Student: The target is a DUF2947 domain-containing protein from Comamonadaceae, possibly just one domain of it: MSLKDFPLAWRWTDEKYTPIPLDVLLRIEPLEFALSDALFEQSLAFNGTDGLNQSLFSIKCLETSDIDPIHATNWLLTCHDDKETRIFLSWGPRTAISTTWGIFAHYWDSFCYPASDDLTVWSESLDWVFAYQHRELMQFGKRQKLDSP

The starting design is a 92-residue minibinder: SEARKIFRKFAKVFADNMDELDEKIEEVLEEEEEEGGEESDEELEEKLEEIAVEQFRKLLEELPDDDDFDPHFAADYLQGLERRVARFRRRR

Co-folded model of the target and the binder:
């Protein structure tokens, strides 16, 4: 899908609001509707009633309502330090992208809007999942192993 | 992001509106369960979409007049309401 046709692209491209640099935008891939729908369906398995499913994940949280954006960036990179990890972002059944963890962590405040976004982010390896709740709570979940302490 | 900062100025109004949506959806889903699921999936979908449109109408009435707020933010929020409805529907 072209970036011009992506419903949320105005957040990153509108010159009125300080767009994301072009070299970064080229590394953001809007996904076709069929794949976006499948990813949204997959994301529901990660989520419980109020955020990530606590029976599936060991969860770390960060409240972001009054945070300096750099602090959230640093927290994200502490959760997972490989900036080149390929990820999916799903906001809804027609609204998904692919990019790298480094781009998401650095520009998280361009992907996570308070009050309207419930965003699920996960690695292609499926070993962790991140959620941004519209009430400005970040959750990072690593899969629980049955034989872990 | 400059757009997120503008959106944040109204975040409480948006969050309260989204909480009302959640309550109305839950109420509709509880009624459907009590009636033994008599409504078709299509009838339920239409009912939930009407609730989302009504919440959007309420939002527009509650927003303060502010020159910084343009149609992009309202349209973005409406998509958020629609995505929230889809989330509840898919879990059923």
């Amino acid at each position: 899908m072209s970036l011009k046709d992506f419903p949320l692209a105005w957040r990153w491209t509108d010159e009125k609001y300080t767009p994301i640099p072009l070299d970064v935008l080229l590394r953001i891939e809007p996904l076709e509707f069929a794949l976006s729908d499948a990813l949204f369906e997959q994301s529901l398995a990660f989520n419980g009633t109020d955020g990530l499913n606590q029976s599936l994940f060991s969860i770390k949280c960060l409240e972001t309502s009054d945070i300096d954006p750099i602090h959230a960036t640093n927290w994200l990179l502490t959760c997972h330090d490989d900036k080149e990890t390929r990820i999916f972002l799903s906001w809804g059944p027609r609204t998904a992208i692919s990019t790298t963890w480094g781009i998401f962590a650095h520009y998280w405040d361009s992907f996570c809007y308070p009050a309207s976004d419930d965003l699920t982010v996960w690695s292609e390896s499926l070993d962790w999942v991140f959620a941004y709740q519209h009430r400005e709570l970040m959750q990072f979940g690593k899969r629980q192993k049955l034989d872990s302490p | 992001s400059e757009a997120r900062k503008i959106f944040r100025k109204f975040a409480k109004v948006f969050a309260d509106n989204m909480d009302e949506l959640d309550e109305k959806i839950e109420e509709v889903l509880e009624e459907e369960e009590e009636e033994g699921g008599e409504e078709s999936d299509e009838e339920l979908e239409e009912k939930l979409e009407e609730i989302a449109v009504e919440q959007f109408r309420k939002l527009l009435e509650e927003l303060p007049d502010d020159d910084d707020f343009d149609p992009h933010f309202a349209a973005d929020y409406l998509q958020g309401l629609e995505r929230r409805v889809a989330r509840f529907r898919r879990r059923r």

How does it sit?

Tutor: The binder's first helix runs along the target's Tyr17, Tyr113 and Pro114 toward His134. Its third helix stretches from the target's Trp10 past Asp117 to Phe40 and Leu44. All structures and changes in binding here are computed, with no measurement to confirm them.

Student: The first step puts lysine in place of Phe14, glutamate in place of Phe73 and lysine in place of Arg87. These binder residues touch, respectively, target Ala115, Trp10 and Tyr17, and the fringe of the Phe40 region. What happens?

Tutor: Predicted affinity is about unchanged. Lys14 still reaches Ala115, Lys87 stays peripheral, and Glu73 has no steady contact. The phenylalanines seem dispensable, though combined replacements can mask each other.

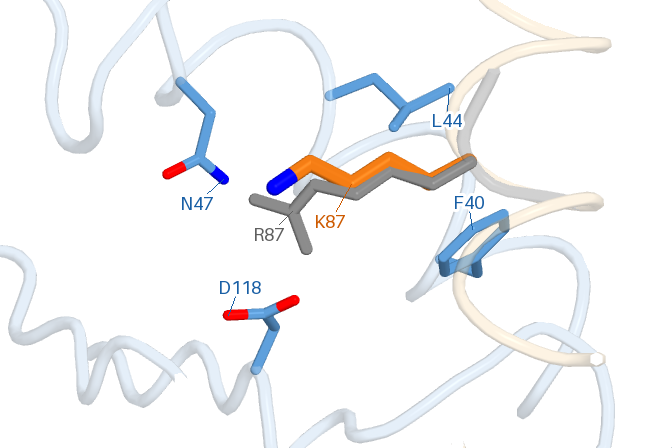
Lysine in place of Arg87 near target Phe40, Leu44, Asn47 and Asp118, with the old side chain gray, the new orange and target residues blue. Throughout, dashed lines are the polar contacts of just the one model drawn; the text counts only contacts that most of the models share.

Student: Next come glutamate in place of Asp19, tyrosine in place of Asp76 and histidine in place of Arg84. The originals form salt bridges with target Arg135, Arg11 and Asp118 respectively, and Asp76 also hydrogen-bonds to Trp10.

Tutor: The modelled interaction gets much weaker. Tyr76 finds backbone hydrogen bonds along the target's Tyr113 to Asp117 loop, but those salt bridges all disappear. Lost charge pairing may outweigh the added contact.

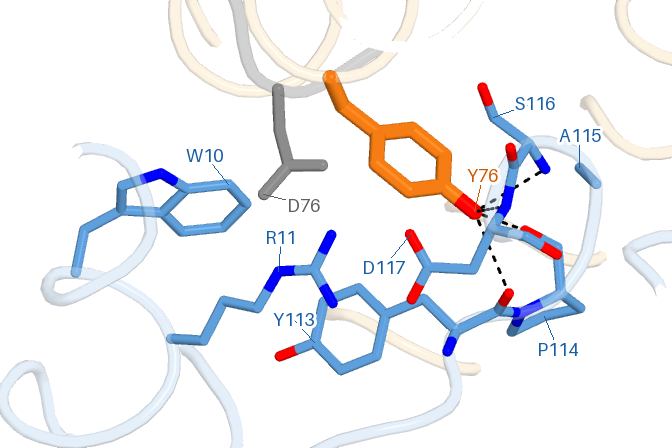
Tyrosine in place of Asp76, with target Trp10, Arg11 and Tyr113 through Asp117.

Student: What about histidine in place of Arg4, lysine in place of Phe14 and valine in place of Arg90? Arg4 lies against target Trp108 and Tyr113 and hydrogen-bonds to Cys112 and Tyr132. Phe14 touches Ala115, while Arg90 pairs with Asp37 and Glu41.

Tutor: This ranks lower. His4 loses Tyr113 and Tyr132, and Val90 keeps only Leu44. Lys14 was tolerated earlier, so the lost reach of either arginine is the likelier cause.

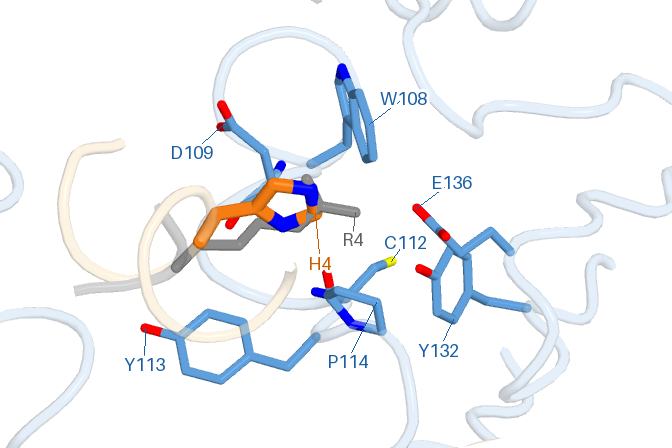
Histidine in place of Arg4, with target Trp108, Asp109, Cys112, Tyr113 and Tyr132.

Student: And glycine in place of Ala3, which nestles among target Trp10, Tyr17 and Tyr113?

Tutor: It scores level with the working design, still the starting one. Glycine only grazes the tyrosines, so the alanine's methyl group apparently contributes little.

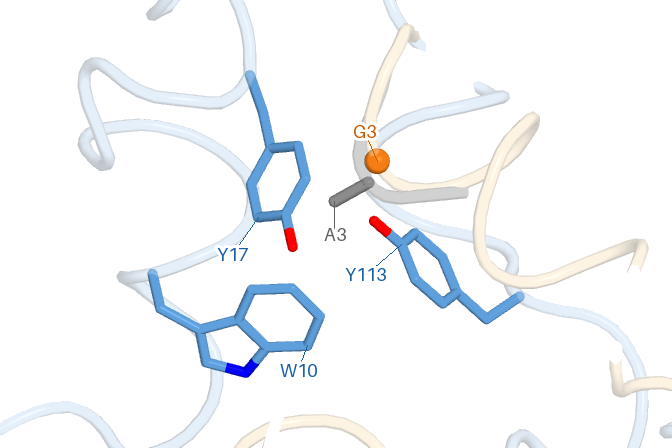
Glycine in place of Ala3, with target Trp10, Tyr17 and Tyr113.

Student: Now take tryptophan in place of Ala3, histidine in place of Arg4 and aspartate in place of Phe7. Ala3 and Arg4 sit as before, and Phe7 rests on target Tyr113 and Pro114.

Tutor: Predicted affinity decreases. Trp3 touches only Tyr113, His4 makes no hydrogen bonds to the target, and Asp7 loses steady contact. Any of these could disturb the fit at this end of the helix.

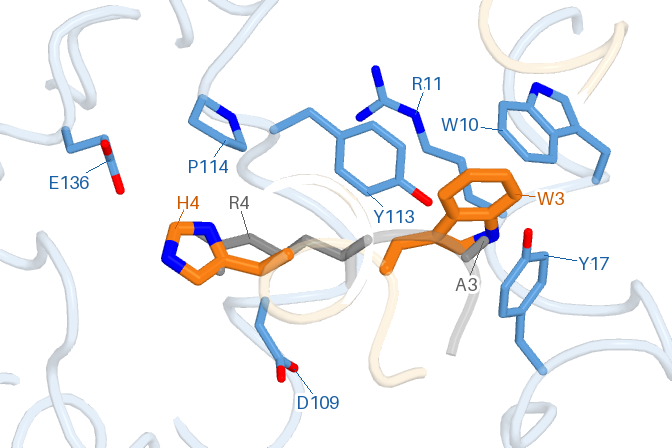
Histidine in place of Arg4 and tryptophan in place of Ala3, with target Trp10, Tyr17, Asp109, Tyr113 and Pro114.

Student: Suppose we have alanine in place of Glu2, phenylalanine in place of His72 and arginine in place of Phe73. Glu2 touches target Tyr17, His72 touches Trp10, and Phe73 touches both.

Tutor: The modelled interaction holds steady. Ala2 bonds to Thr18 through its backbone, Phe72 turns to Tyr17, and Arg73 hydrogen-bonds to Pro114 and Ser116. The new contacts may simply offset the old.

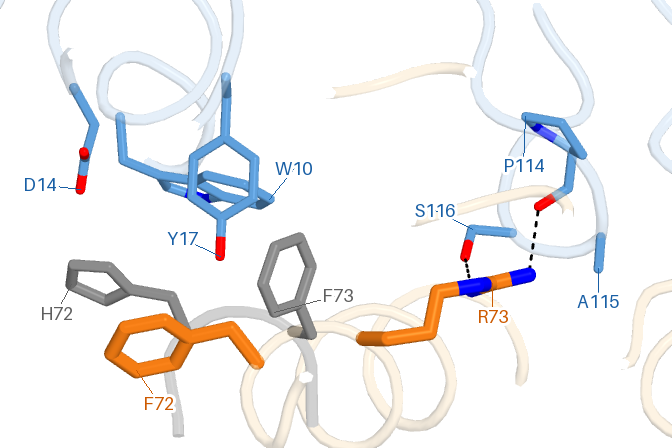
Arginine in place of Phe73 and phenylalanine in place of His72, with target Trp10, Tyr17, Pro114 and Ser116.

Student: How about tyrosine in place of Ile6, asparagine in place of Asp76 and valine in place of Ala86? Ile6 leans on target Tyr17, Asp76 engages Trp10 and Arg11, and Ala86 meets Phe40 and Pro93.

Tutor: That scores below the working design. Tyr6 leaves Tyr17, Val86 keeps its partners, and neutral Asn76 holds Arg11 by a hydrogen bond alone. This again suggests that the charge of Asp76 matters, without isolating it.

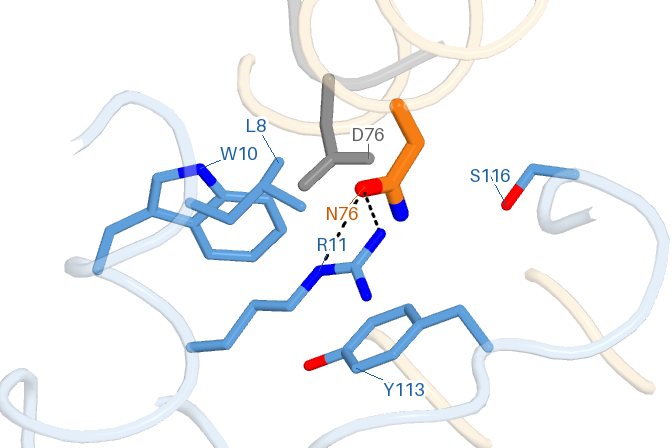
Asparagine in place of Asp76, with target Leu8, Trp10, Arg11, Tyr113 and Ser116.

Student: What of glutamine in place of Arg87, which only brushes target Phe40, Leu44, Asn47 and Asp118?

Tutor: Predicted affinity increases, and this becomes the working design. Gln87 also makes little contact, so its contacts don't explain the gain. Shedding a positive charge from an arginine-rich stretch of the binder might help, consistent with lysine bringing no gain earlier.

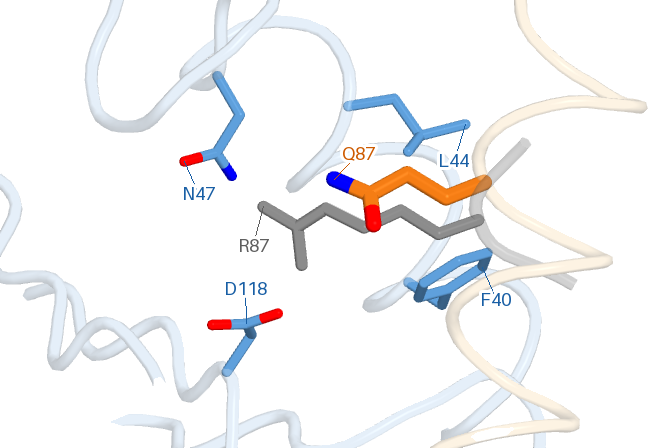
Glutamine in place of Arg87, with target Phe40, Leu44, Asn47 and Asp118.

Student: Then comes arginine in place of Phe7, whose ring now lies on target Tyr113, Pro114 and Ala115.

Tutor: The modelled interaction gets weaker. Arg7 stays against Tyr113 and hydrogen-bonds to Ser116 and the Pro114 backbone. This nonpolar patch probably prefers a ring to a charge, which also fits the aspartate result.

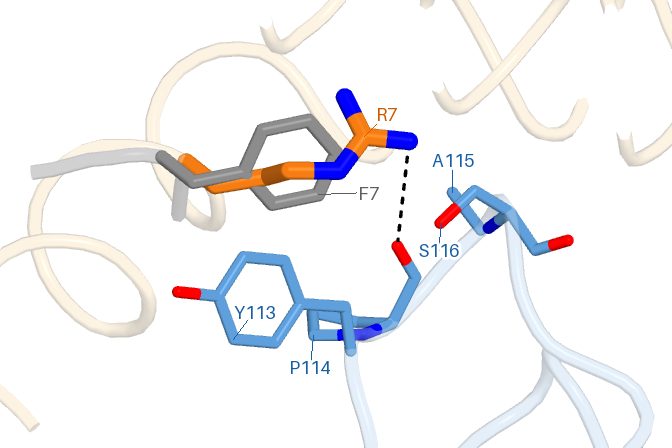
Arginine in place of Phe7, with target Tyr113, Pro114, Ala115 and Ser116.

Student: And glutamine in place of Arg90, which pairs with target Asp37 and Glu41 and lies across Phe40 and Leu44?

Tutor: The ranking hardly moves, so Arg90 stays. Gln90 hydrogen-bonds to Glu41 and still touches Leu44. A long polar side chain seems sufficient here, even without salt bridges.

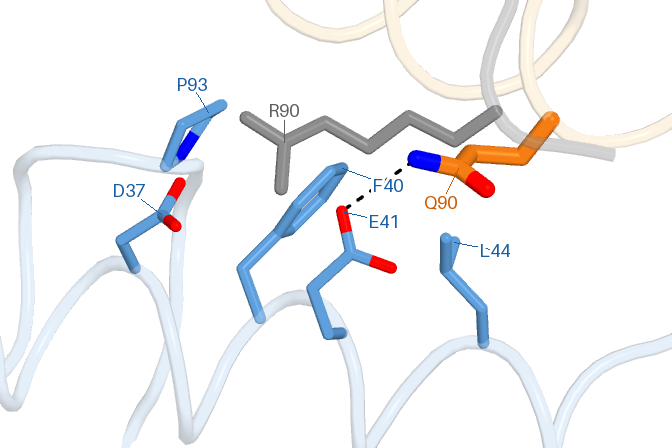
Glutamine in place of Arg90, with target Asp37, Phe40, Glu41 and Leu44.

Student: Consider methionine in place of Ala3, asparagine in place of Arg8 and threonine in place of Arg91. Ala3 touches target Trp10 and Tyr17, Arg8 pairs with Glu136, and Arg91 bonds to the backbone of Asn47 and Gly48.

Tutor: Predicted affinity decreases sharply. Met3 extends to Arg11 and Tyr113, Asn8 loses the salt bridge, and Thr91 trades its backbone bonds for contact with Leu44. Crowding at binder position 3 or the lost polar contacts could be responsible.

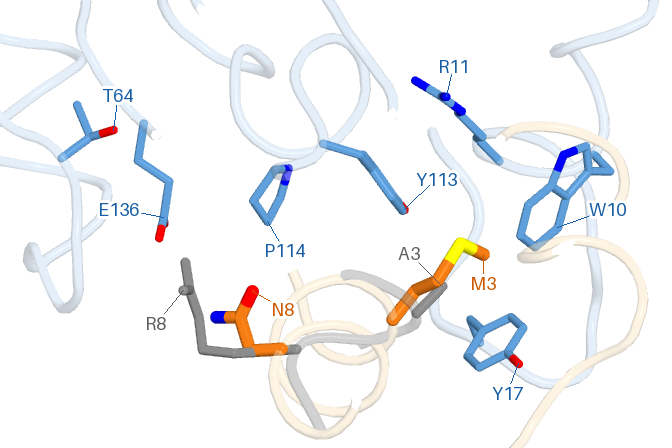
Methionine in place of Ala3 and asparagine in place of Arg8, with target Trp10, Arg11, Tyr17, Tyr113 and Glu136.

Student: Another step has glutamate in place of Asp19, glutamine in place of Glu26 and isoleucine in place of His72. Asp19 pairs with target Arg135, Glu26 has no steady partner, and His72 touches Trp10.

Tutor: It ranks higher, and all three carry forward. Ile72 rests on Trp10, while Glu19 and Gln26 make no steady contact in this model. A nonpolar side chain may suit the tryptophan ring, but the credit can't be assigned. Glu19 also looks less likely to have caused the earlier large drop.

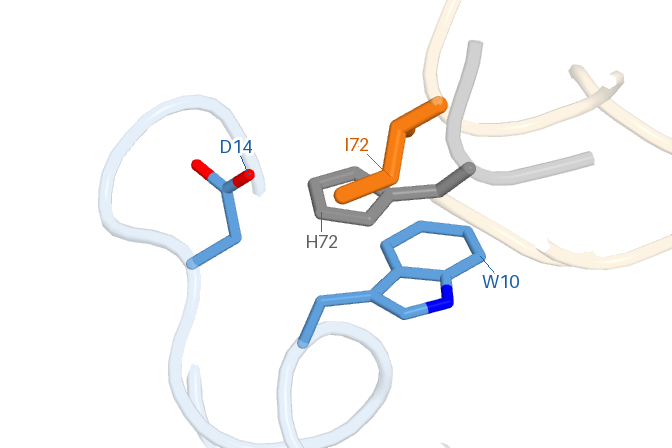
Isoleucine in place of His72, with target Trp10 and Asp14.

Student: What follows from arginine in place of Ile6, leucine in place of Ala15 and leucine in place of Arg91? Ile6 touches target Tyr17, Ala15 scarcely reaches Ala115, and Arg91 now just skims Leu44, Asn47 and Gly48.

Tutor: The modelled interaction gets stronger, giving a new working design. Arg6 keeps Tyr17, Leu15 settles on Ala115 and His134, and Leu91 on Leu44 and Gly48. The leucines plausibly fill loosely covered spots, though neither is tested alone.

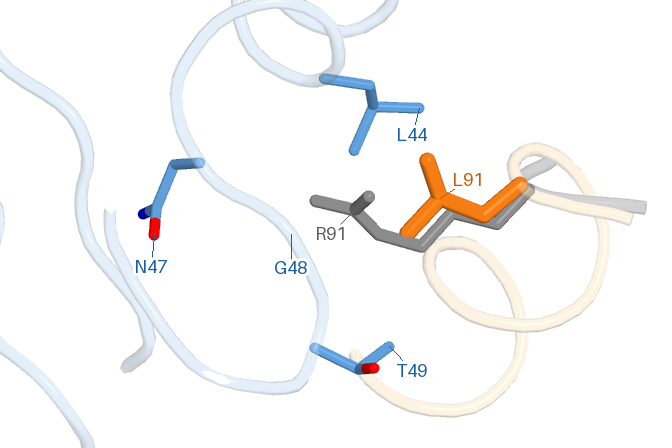
Leucine in place of Arg91, with target Leu44, Asn47, Gly48 and Thr49.

Student: Now lysine in place of Arg6, tyrosine in place of Leu15 and glutamine in place of Arg90. The first two sit as you just described, and Arg90 still pairs with target Asp37 and Glu41.

Tutor: This one ranks lower. Lys6 keeps Tyr17, Gln90 bonds to Glu41, and Tyr15 adds hydrogen bonds to His134 and Glu136, while the binder's Met18 loses His134. Gln90 alone made little difference earlier, so the bulky tyrosine is a plausible suspect.

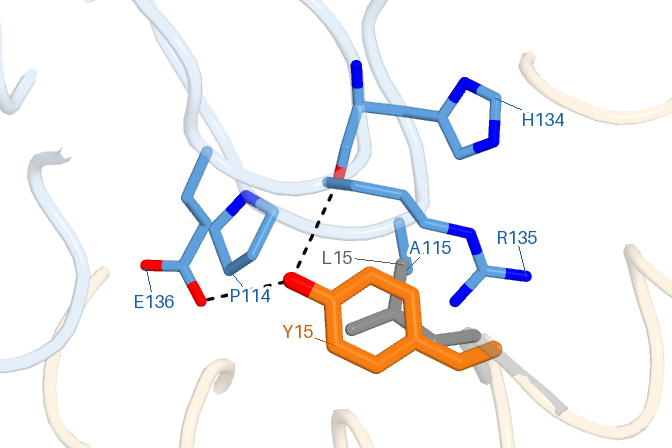
Tyrosine in place of Leu15, with target Pro114, Ala115, His134, Arg135 and Glu136.

Student: What about phenylalanine in place of Gln87, which by now touches target Thr49 and bonds to the Gly48 backbone?

Tutor: Predicted affinity stays about the same. The ring spreads over Phe40, Leu44, Asn47 and Thr49, but the hydrogen bond goes, and the binder's Arg84 loses Thr49. The gains and losses may cancel.

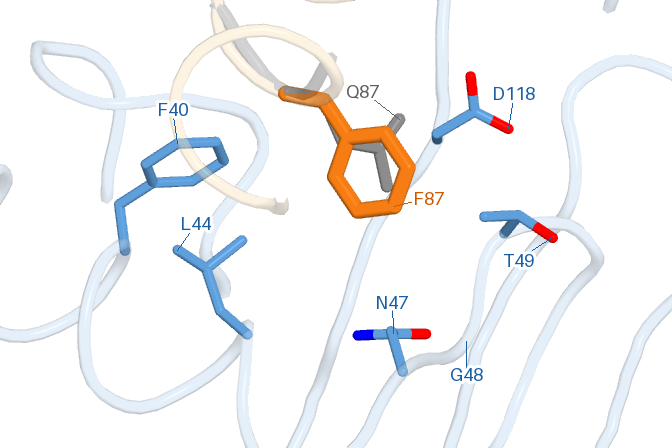
Phenylalanine in place of Gln87, with target Phe40, Leu44, Asn47, Gly48 and Thr49.

Student: And leucine in place of Arg6, against target Tyr17?

Tutor: It scores on a par with the working design. Leu6 touches the same ring, suggesting that a side chain's carbons matter more here than its charge.

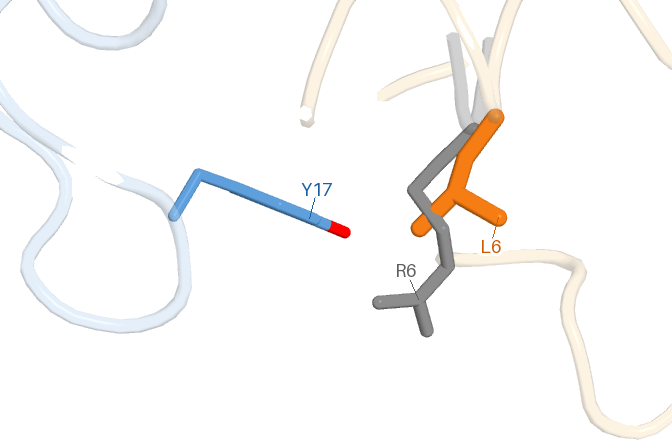
Leucine in place of Arg6, with target Tyr17.

Student: Take threonine in place of Phe14, aspartate in place of Tyr77 and isoleucine in place of Gln87. Both rings touch target Ala115, and Gln87 meets Gly48 and Thr49.

Tutor: That ranks far lower, and the model cannot place the binder reliably, so there are no trustworthy new contacts. Removing both rings might undermine the interface or the binder's own fold, but that is conjecture.

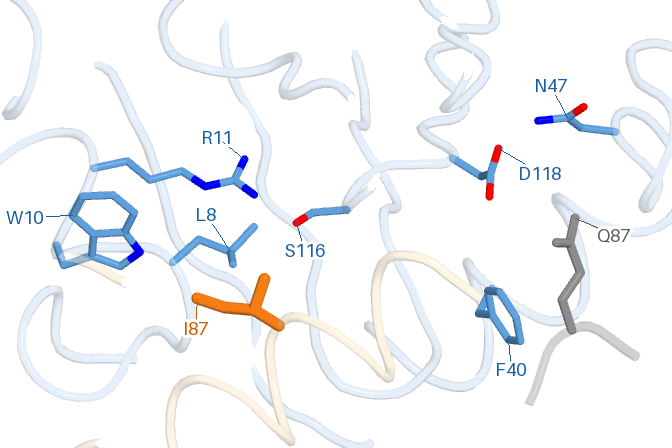
Isoleucine in place of Gln87, with the variant overlaid on the earlier design's pose and target Phe40, Asn47, Ser116 and Asp118 drawn.

Student: How do phenylalanine in place of Asp22, valine in place of Arg83 and tryptophan in place of Phe88 fare? Asp22 hardly reaches target His134 and Arg135. Arg83 pairs with Asp117, bonds to Ser116 and lies on Trp91 and Gly92, while Phe88 touches Thr49.

Tutor: The modelled interaction gets weaker. Phe22 remains marginal, Trp88 loses Thr49, and Val83 touches Phe40 and Gly92 but cannot pair with Asp117. Losing the arginine's polar contacts is a likely contributor.

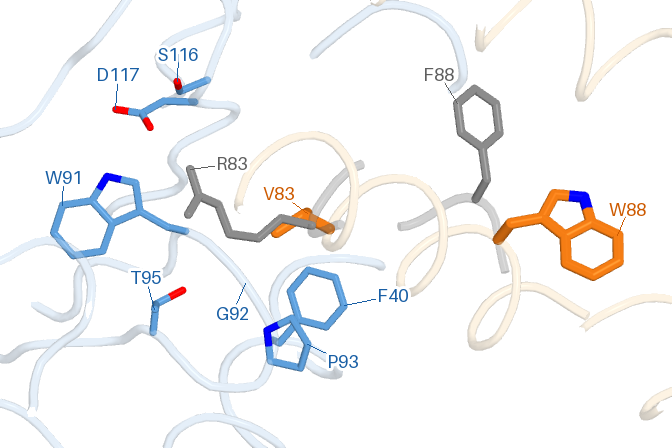
Valine in place of Arg83 and tryptophan in place of Phe88, with target Phe40, Trp91, Gly92, Ser116 and Asp117.

Student: Which design comes out best overall?

Tutor: The one carrying Arg6, Leu15, Glu19, Gln26, Ile72, Gln87 and Leu91. It ranks far above the start, with a confidently predicted interface in which Glu19 does pair with target Arg135. Its sequence is: SEARKRFRKFAKVFLDNMEELDEKIQEVLEEEEEEGGEESDEELEEKLEEIAVEQFRKLLEELPDDDDFDPIFAADYLQGLERRVAQFRRLR

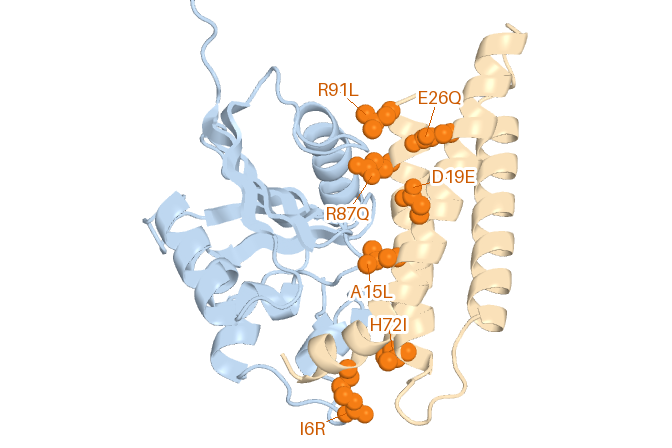
The whole final complex, with the target pale blue, the binder pale orange and side chains that differ from the start as orange spheres.

Student: So what does this target want from a binder?

Tutor: On the binder's first helix, the predictions favor a small residue at position 3, arginine at 4 reaching target Cys112 and Tyr132, phenylalanine at 7 on Tyr113 and Pro114, and arginine at 8 beside Glu136. On the third, they favor aspartate at 76 facing target Trp10 and Arg11, and arginines at 83 and 84 facing Asp117 and Asp118. Medium-sized nonpolar side chains suit binder positions 15, 72 and 91, glutamine or phenylalanine suits 87, and 6 and 90 allow some variety.

The predictions disfavor a charge at binder position 7, bulk at 3 or 15, and removing the charges at 4, 8, 76, 83 or 84. The preferences at 7 and 87 have the firmest support, since most others rest on combined replacements. Extra contacts alone do not reliably raise predicted affinity.